Designing a nanobody against a bacterial DUF4280 domain-containing protein

The target is a bacterial DUF4280 domain-containing protein, or possibly one domain of it: MANYLTTTSTILCPHGGRANLLTSNTKVFANGSPILLASDIHTVIGCPFTLPNGKPSPCIRIEWSAGSTQTSANSRAPLLKNSIGKCYNAENAIQGVAIIANSQMKASAL

The starting nanobody, numbered sequentially rather than by an antibody scheme: QVQLQESGGGLVQAGGSLRLSCAASGTIFSIHMMGWYRQAPGKEREFVAAILSDGFLAYADSVKGRFTISRDNAKNTVYLQMNSLKPEDTAVYYCAVNARTRDGPGYFMYWGQGTQVTVSS

The predicted pose of the binder on its target:
């Protein structure tokens, strides 16, 4: 079992913006959800980050490293829990590394 | 204008527990995120856990099921309950807060000074 990322994964920017996990993949699934590809563009929503000089600088997208896998080199590689995503602002500046996490909408104990 | 005070670190044997606290003070208008990062010697700072303003919880895979993040909104305080500690959890733990001050132009990232957690075998 590979540690695939899917449309139901949790991915954030370092500032708490949330990735919208769309994929062009309609055919390969893990645990009932489509897997994400390194070629997918994942927009970031809700990042409120502001630079020290007061300029708004939200993360707006994540771009993934084309993994050094034994499969296709650039566009069809699946994303894994060990994949590295760079978070960019609208000026194409890297603002940190994407957080690949597990999520709960509520506390674990009810 | 935002200050973070971390506490709760220390030395503990493997399998033990610690509870970290981070209190945010100052002219805080709104908090978007409170969380914890950690940095072991010679390694990059890595994400541990976060709680967002709408109650959304996120955990690094390496701490899932062992660590629990929570907050007390009345005190602007975030907690990290760390159970089943392992030697690889040894690091300086940093509180991180994304917050807007009353007079500030937007949301900034604030960092604590760090608290040492050492897990002995």
């Amino acid at each position: 079992m590979a540690n695939y990322l899917t449309t139901t994964s949790t991915i954030l920017c370092p500032h708490g913006g949330r990735a919208n996990l769309l994929t062009s993949n309609t055919k390969v699934f893990a645990n009932g959800s489509p897997i994400l590809l390194a070629s997918d563009i994942h927009t970031v929503i809700g990042c409120p980050f502001t630079l020290p000089n007061g300029k708004p600088s939200p993360c707006i997208r994540i771009e993934w490293s084309a993994g050094s896998t034994q499969t296709s080199a650039n566009s069809r590689a699946p994303l894994l829990k060990n994949s590295i995503g760079k978070c960019y602002n609208a000026e194409n500046a890297i603002q940190g590394v994407a957080i690949i996490a597990n999520s709960q909408m509520k506390a674990s104990a009810l | 204008q935002v200050q973070l005070q971390e506490s709760g670190g220390g030395l503990v044997q493997a399998g033990g527990s610690l509870r970290l606290s981070c209190a945010a003070s100052g002219t805080i208008f709104s908090i978007h995120m409170m969380g914890w990062y950690r940095q072991a010697p010679g390694k990059e700072r890595e994400f541990v856990a976060a709680i967002l303003s709408d109650g959304f919880l996120a955990y690094a895979d390496s701490v899932k099921g062992r660590f629990t993040i929570s907050r007390d909104n009345a005190k602007n305080t975030v907690y990290l309950q760390m159970n089943s500690l392992k030697p690889e959890d040894t690091a300086v733990y940093y509180c991180a807060v994304n917050a807007r001050t009353r007079d500030g132009p937007g949301y900034f990232m604030y960092w604590g000074q760090g608290t040492q957690v050492t897990v002995s075998s």

All structures here are computed, and calculation rather than measurement decides whether a mutation strengthens, weakens or maintains binding.

Q: What happens with Y107→R, in the nanobody's CDR3?

A: The variant ranks far worse than the starting design. The tyrosine rests against target P48 while its backbone hydrogen-bonds to target T50. With arginine, the calculation finds no reliable binding position. Aromatic rings pack well against proline, so a flexible, charged side chain may be a poor substitute even though it can offer the same backbone bonds.

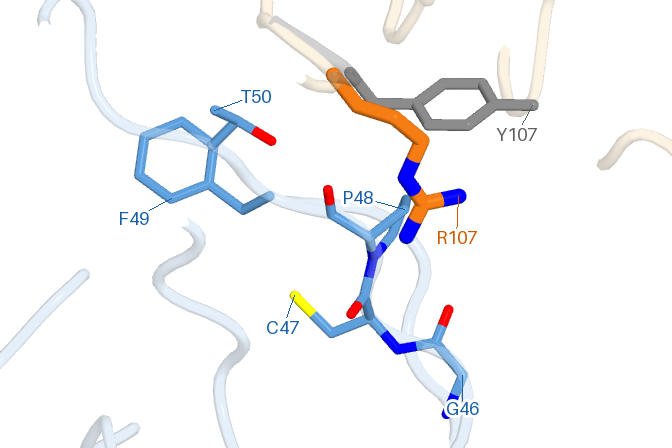
Y107→R overlaid on the earlier design's pose near target P48, F49 and T50, with the old side chain gray, the new one orange and target residues blue. Each close-up shows one of several predicted models, with close polar atoms joined by dashes; some don't hold up in repeat predictions, and the text doesn't count them.

Q: How does L52→I, in CDR2, fare?

A: Predicted binding is essentially unchanged. The leucine only grazes target G16 and R18. Isoleucine sits more closely against G16, but binder M33 loses its packing on target H15. The two similar hydrophobic residues seem interchangeable here, and the starting design stays in place.

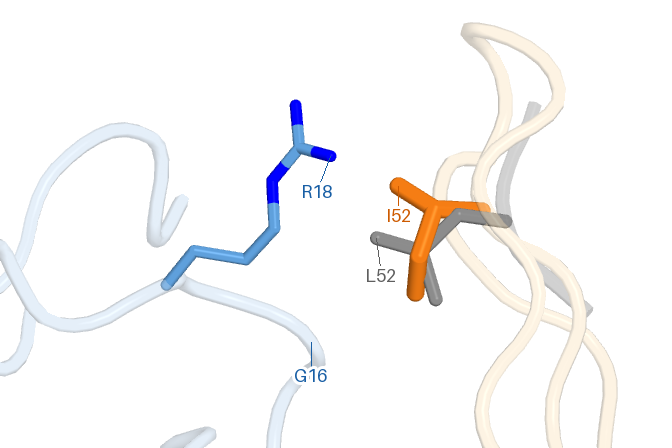
L52→I beside target G16 and R18.

Q: What about L52→F/F108→R, in CDR2 and CDR3?

A: This pair ranks worse, and its placement on the target is uncertain. Binder L52 lies at the fringe of target G16 and R18, while binder F108 packs against target T50 and L51. A ring at 52 might crowd its site, or a charge at 108 might be unwelcome beside a leucine, but the two effects cannot be separated.

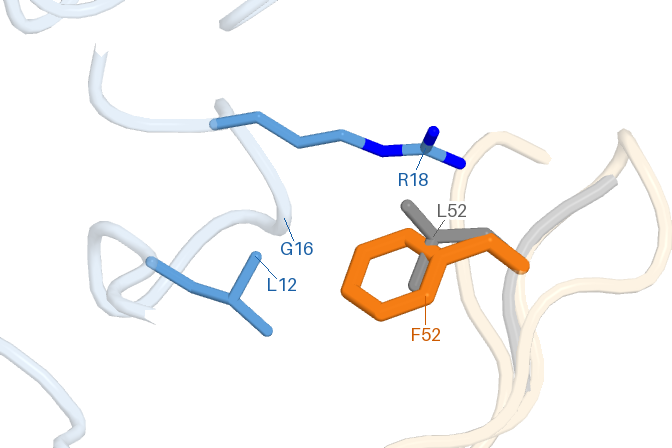
L52→F overlaid on the earlier design's pose, with target L12, G16 and R18.

Q: What does N98→I do in CDR3?

A: Predicted binding is improved. The asparagine makes only glancing contact with target H15 and P48, whereas isoleucine packs against H15. A nonpolar side chain probably covers the histidine ring better than a small amide does, enough to outweigh the loss of packing between binder M109 and target F49. This becomes the best design so far, and I98 is carried forward.

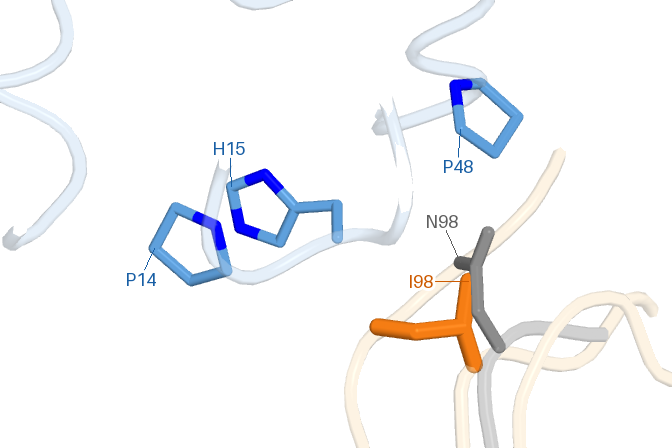
N98→I with target P14, H15 and P48.

Q: How does the calculation treat F56→W, in CDR2?

A: It strongly disfavors the mutation. The phenylalanine lies against target T10, R18 and S103, and with tryptophan no dependable complex emerges. Both residues are aromatic, so the likeliest explanation is that the larger double ring does not fit among these neighbors.

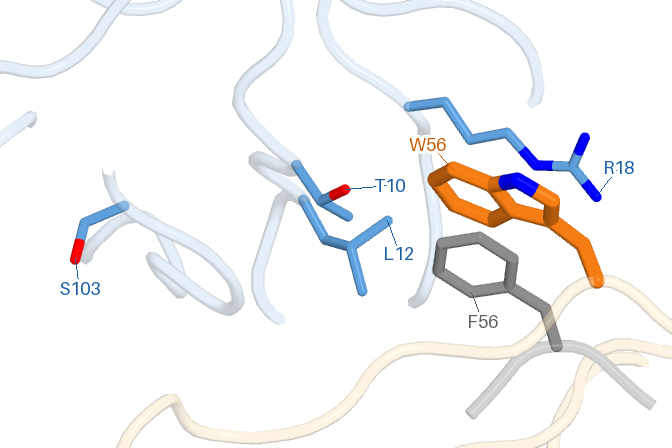
F56→W among target T10, L12, R18 and S103.

Q: What comes of H32→K/M109→W, in CDR1 and CDR3?

A: The variant ranks far below the best design so far and has no well-defined position on the target. Binder H32 had been hydrogen-bonding to the backbone of target G16 and packing against G16 and P48, while binder M109 only brushed target P14, H15 and F49. Lysine may fail to reproduce the histidine's compact fit, and tryptophan may be too bulky. Either could account for the result.

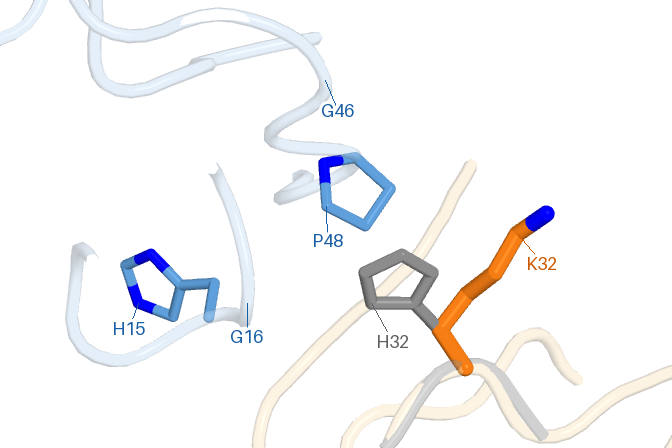
H32→K overlaid on the earlier design's pose, with target H15, G16, G46 and P48.

Q: And Y59→W, at the end of CDR2?

A: This variant ranks far better. The tyrosine's contribution is a backbone-to-backbone hydrogen bond with target N102. Tryptophan keeps it, adds further backbone hydrogen bonding to N102, and packs along the target strand at N102, S103 and Q104. Elsewhere, binder L52 settles against target G16, while binder L57 and K64 lose packing on target Q104 and N102, respectively.

The broad indole ring appears to cover a stretch of strand that tyrosine leaves underused. W59 joins I98 in the best design so far.

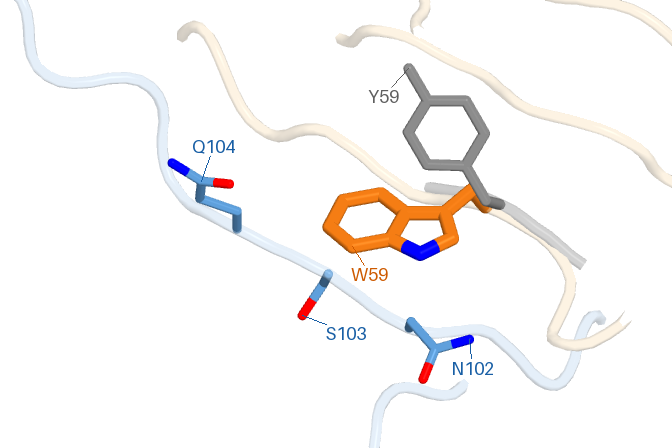
Y59→W alongside target N102, S103 and Q104.

Q: What is the effect of F56→H in CDR2?

A: Predicted binding is sharply reduced. In the best design so far, the phenylalanine packs against target T10, R18, S103 and M105. Histidine stays against R18 and M105 and hydrogen-bonds to R18, and binder H32 gains a hydrogen bond to the backbone of target H15. However, the packing on T10 and S103 disappears. The site seems to value nonpolar coverage more than new hydrogen bonds, which must compete with water.

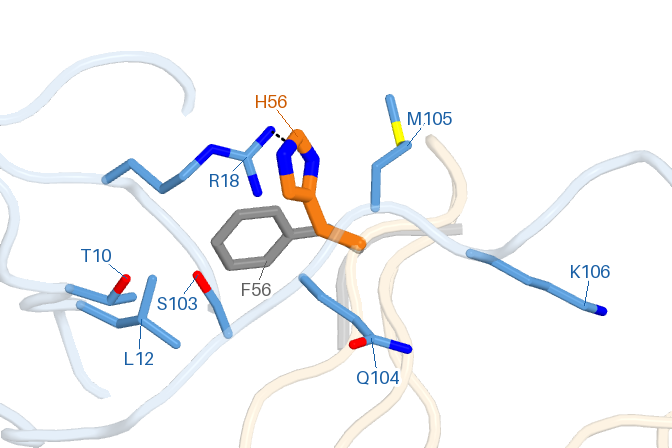
F56→H with target T10, R18, S103 and M105.

Q: Where does H32→T, in CDR1, rank?

A: It ranks far worse. The histidine hydrogen-bonds to the backbone of target G16 and packs against target P48. Threonine loses that bond and hardly reaches P48, and binder L52 also comes away from G16. Threonine can form hydrogen bonds, but it is probably too short to serve both parts of this site.

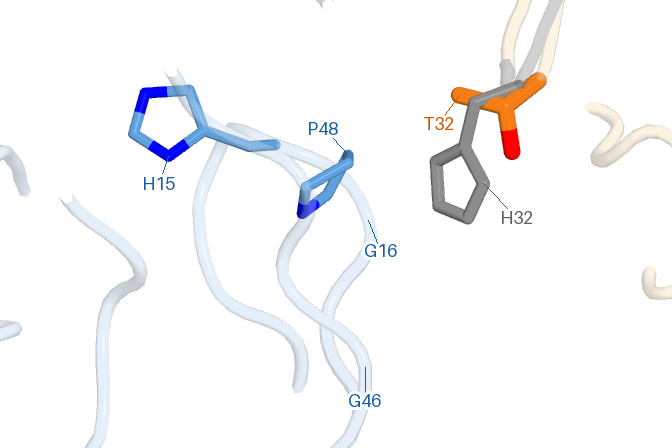
H32→T near target H15, G16 and P48.

Q: How does A58→T, in CDR2, turn out?

A: The calculation disfavors it. The alanine sits loosely near target L12, A101, N102 and S103. Threonine packs against L12, as binder L52 now does too, and binder F108 gains contact with target L51. These added contacts do not explain the drop. One possibility is that placing a hydroxyl in largely nonpolar surroundings carries a cost.

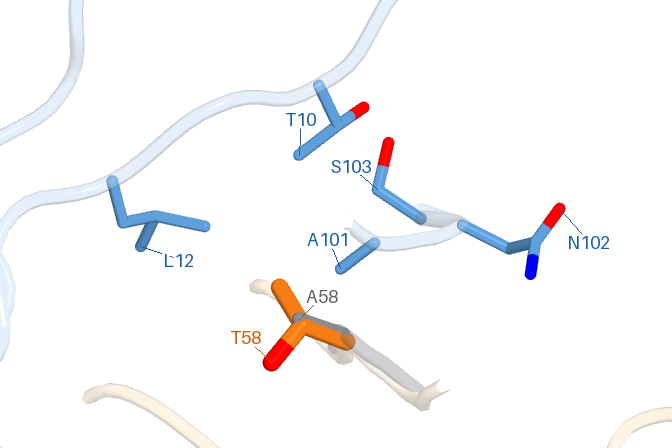
A58→T with target L12, A101, N102 and S103.

Q: What follows from L52→P in CDR2?

A: Predicted binding falls steeply. By now the leucine packs against target G16, and the proline variant cannot be placed with any certainty. Since isoleucine was tolerated earlier, the trouble may be proline's short, rigid ring and missing backbone NH, which could distort CDR2.

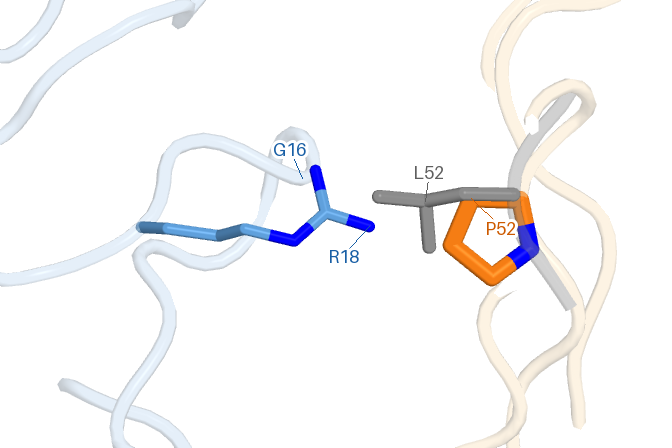
L52→P beside target G16 and R18.

Q: What does L57→Q/Y107→R do, in CDR2 and CDR3?

A: The pair is heavily disfavored and yields no trustworthy model of the complex. Binder L57 had paired its backbone with target Q104, and binder Y107 had packed on target P48 and bonded through its backbone to T50. Y107→R already ranked far worse on its own, so it may be sufficient explanation. Little can be inferred about glutamine at 57.

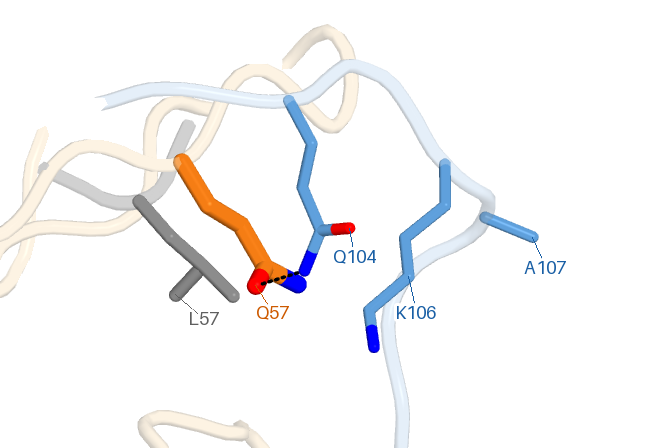
L57→Q with target Q104, K106 and A107.

Q: What happens with W59→S in CDR2?

A: The variant ranks far worse. Serine retains the backbone-to-backbone bond with target N102 but gives up the tryptophan's additional hydrogen bonding and its packing on N102, S103 and Q104. Binder L52 also loses contact with target G16, and the backbone bond between binder G55 and target K106 breaks. Tyrosine, tryptophan and serine all pair with N102, so the differences among them probably come from how well the side chain covers the strand.

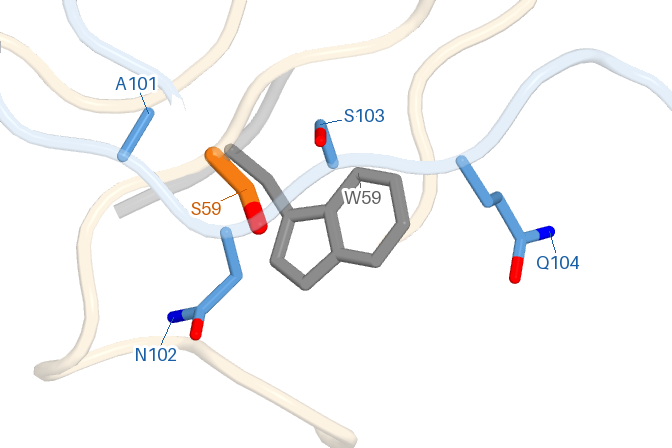
W59→S alongside target N102, S103 and Q104.

Q: How does F56→L/F108→Q, in CDR2 and CDR3, compare?

A: It ranks better than the best design so far. Leucine at 56 keeps the packing on target R18, S103 and M105, giving up only T10. At 108, the phenylalanine's packing on target T50 and P52 is replaced by hydrogen bonds from glutamine to the backbone of T50 and L51. Binder M109 packs against target H15, while binder Y107 loses part of its hydrogen bonding to T50.

Leucine plausibly preserves the nonpolar character that 56 needs, and an amide suits the exposed backbone of a loop. Neither mutation is tested alone, so the credit belongs to the pair. Both are carried forward with I98 and W59.

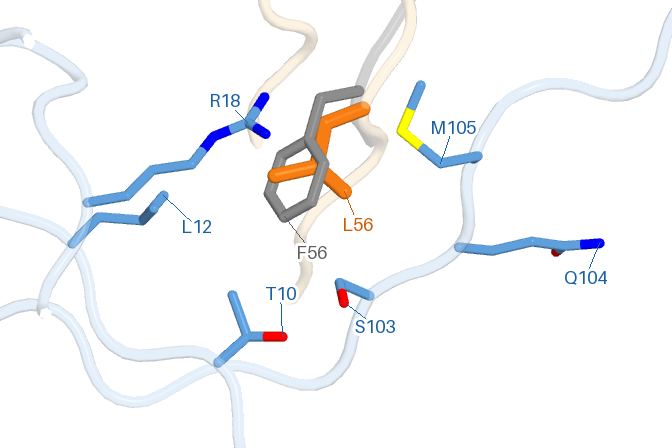
F56→L among target T10, R18, S103 and M105.

Q: What about D54→E/Y107→D, in CDR2 and CDR3?

A: Predicted binding is greatly reduced, with no reliable arrangement of the two proteins. Binder D54 had formed a salt bridge with target R18, and glutamate keeps the charge but changes the reach. Aspartate at 107 removes the ring that lay on target P48, next to the backbone bond with T50. That echoes the result with arginine at 107, although the change at 54 may also contribute.

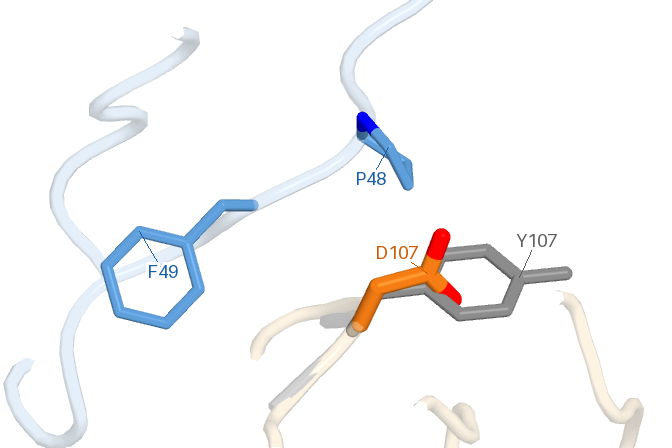
Y107→D overlaid on the earlier design's pose, with target P48 and F49.

Q: What does the calculation make of A58→I in CDR2?

A: It ranks the variant about level with the best design so far, so alanine stays. Isoleucine turns the alanine's light contacts with target L12, A101 and S103 into real packing, without a predicted benefit. Like threonine, it is branched, yet it carries no evident penalty. That suggests polarity rather than size was threonine's problem, though the two were tested in different backgrounds.

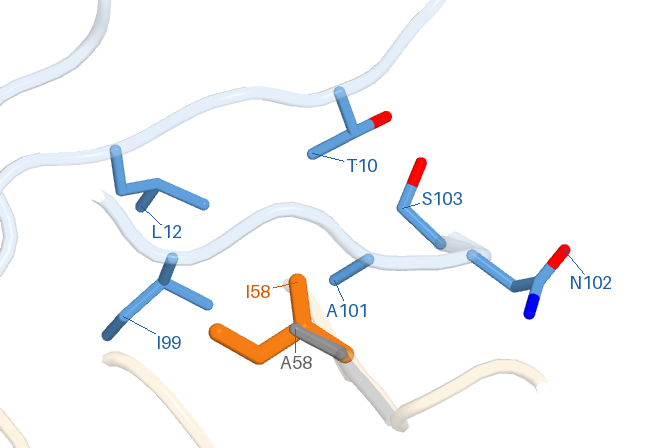
A58→I with target L12, A101, N102 and S103.

Q: How does L56→P fare in CDR2?

A: The mutation is strongly disfavored. Leucine packs against target R18, S103 and M105, whereas proline keeps only M105. Proline is nonpolar but probably too short to span the site, and it may also strain the backbone where neighboring binder residues G55 and L57 pair with the target.

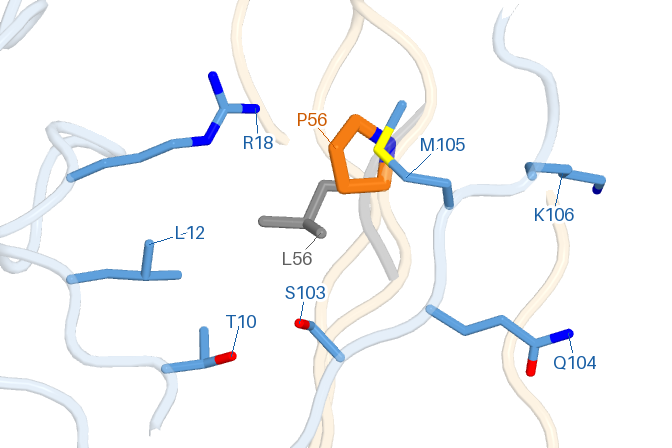
L56→P with target R18, S103 and M105.

The best design overall carries F56→L/Y59→W/N98→I/F108→Q. It ranks far better than the starting nanobody, and its interface is predicted with confidence.

Its sequence is: QVQLQESGGGLVQAGGSLRLSCAASGTIFSIHMMGWYRQAPGKEREFVAAILSDGLLAWADSVKGRFTISRDNAKNTVYLQMNSLKPEDTAVYYCAVIARTRDGPGYQMYWGQGTQVTVSS

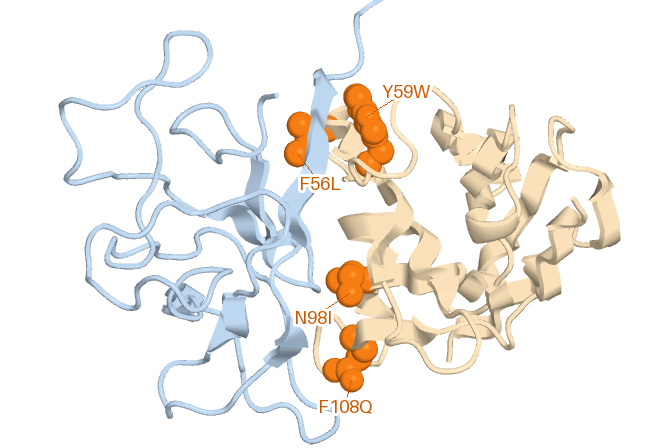
The whole final complex, with the target pale blue, the nanobody pale orange and the side chains that differ from the start shown as orange spheres.

For this target, the predictions favor a binder whose CDR2 runs along target residues N102 to K106, with the backbones of binder G55, L57 and W59 pairing with K106, Q104 and N102. Position 59 does best with tryptophan, whose large ring covers the strand. Position 56 calls for a medium-sized nonpolar residue, leucine or phenylalanine, against target R18, S103 and M105. Leucine or isoleucine serves at 52 beside target G16, and alanine or isoleucine at 58. The modelled interface also retains salt bridges from binder D54 to target R18 and from binder D61 to target K81, along with binder F47 against target I99, though no variant isolates their worth.

Around target H15, G16 and the loop from P48 to P52, the predictions favor histidine at binder 32 to reach both the G16 backbone and P48, isoleucine at 98 against H15, and tyrosine at 107 against P48. Glutamine at 108, bonded to the loop's backbone, is favored in combination with leucine at 56.

The calculations argue against proline at 52 or 56, tryptophan or histidine at 56, threonine at 32 or 58, a small residue such as serine at 59, and a charged replacement for the ring at 107. Extra contacts alone do not guarantee better predicted binding, because the size and polarity of each side chain also need to suit its site.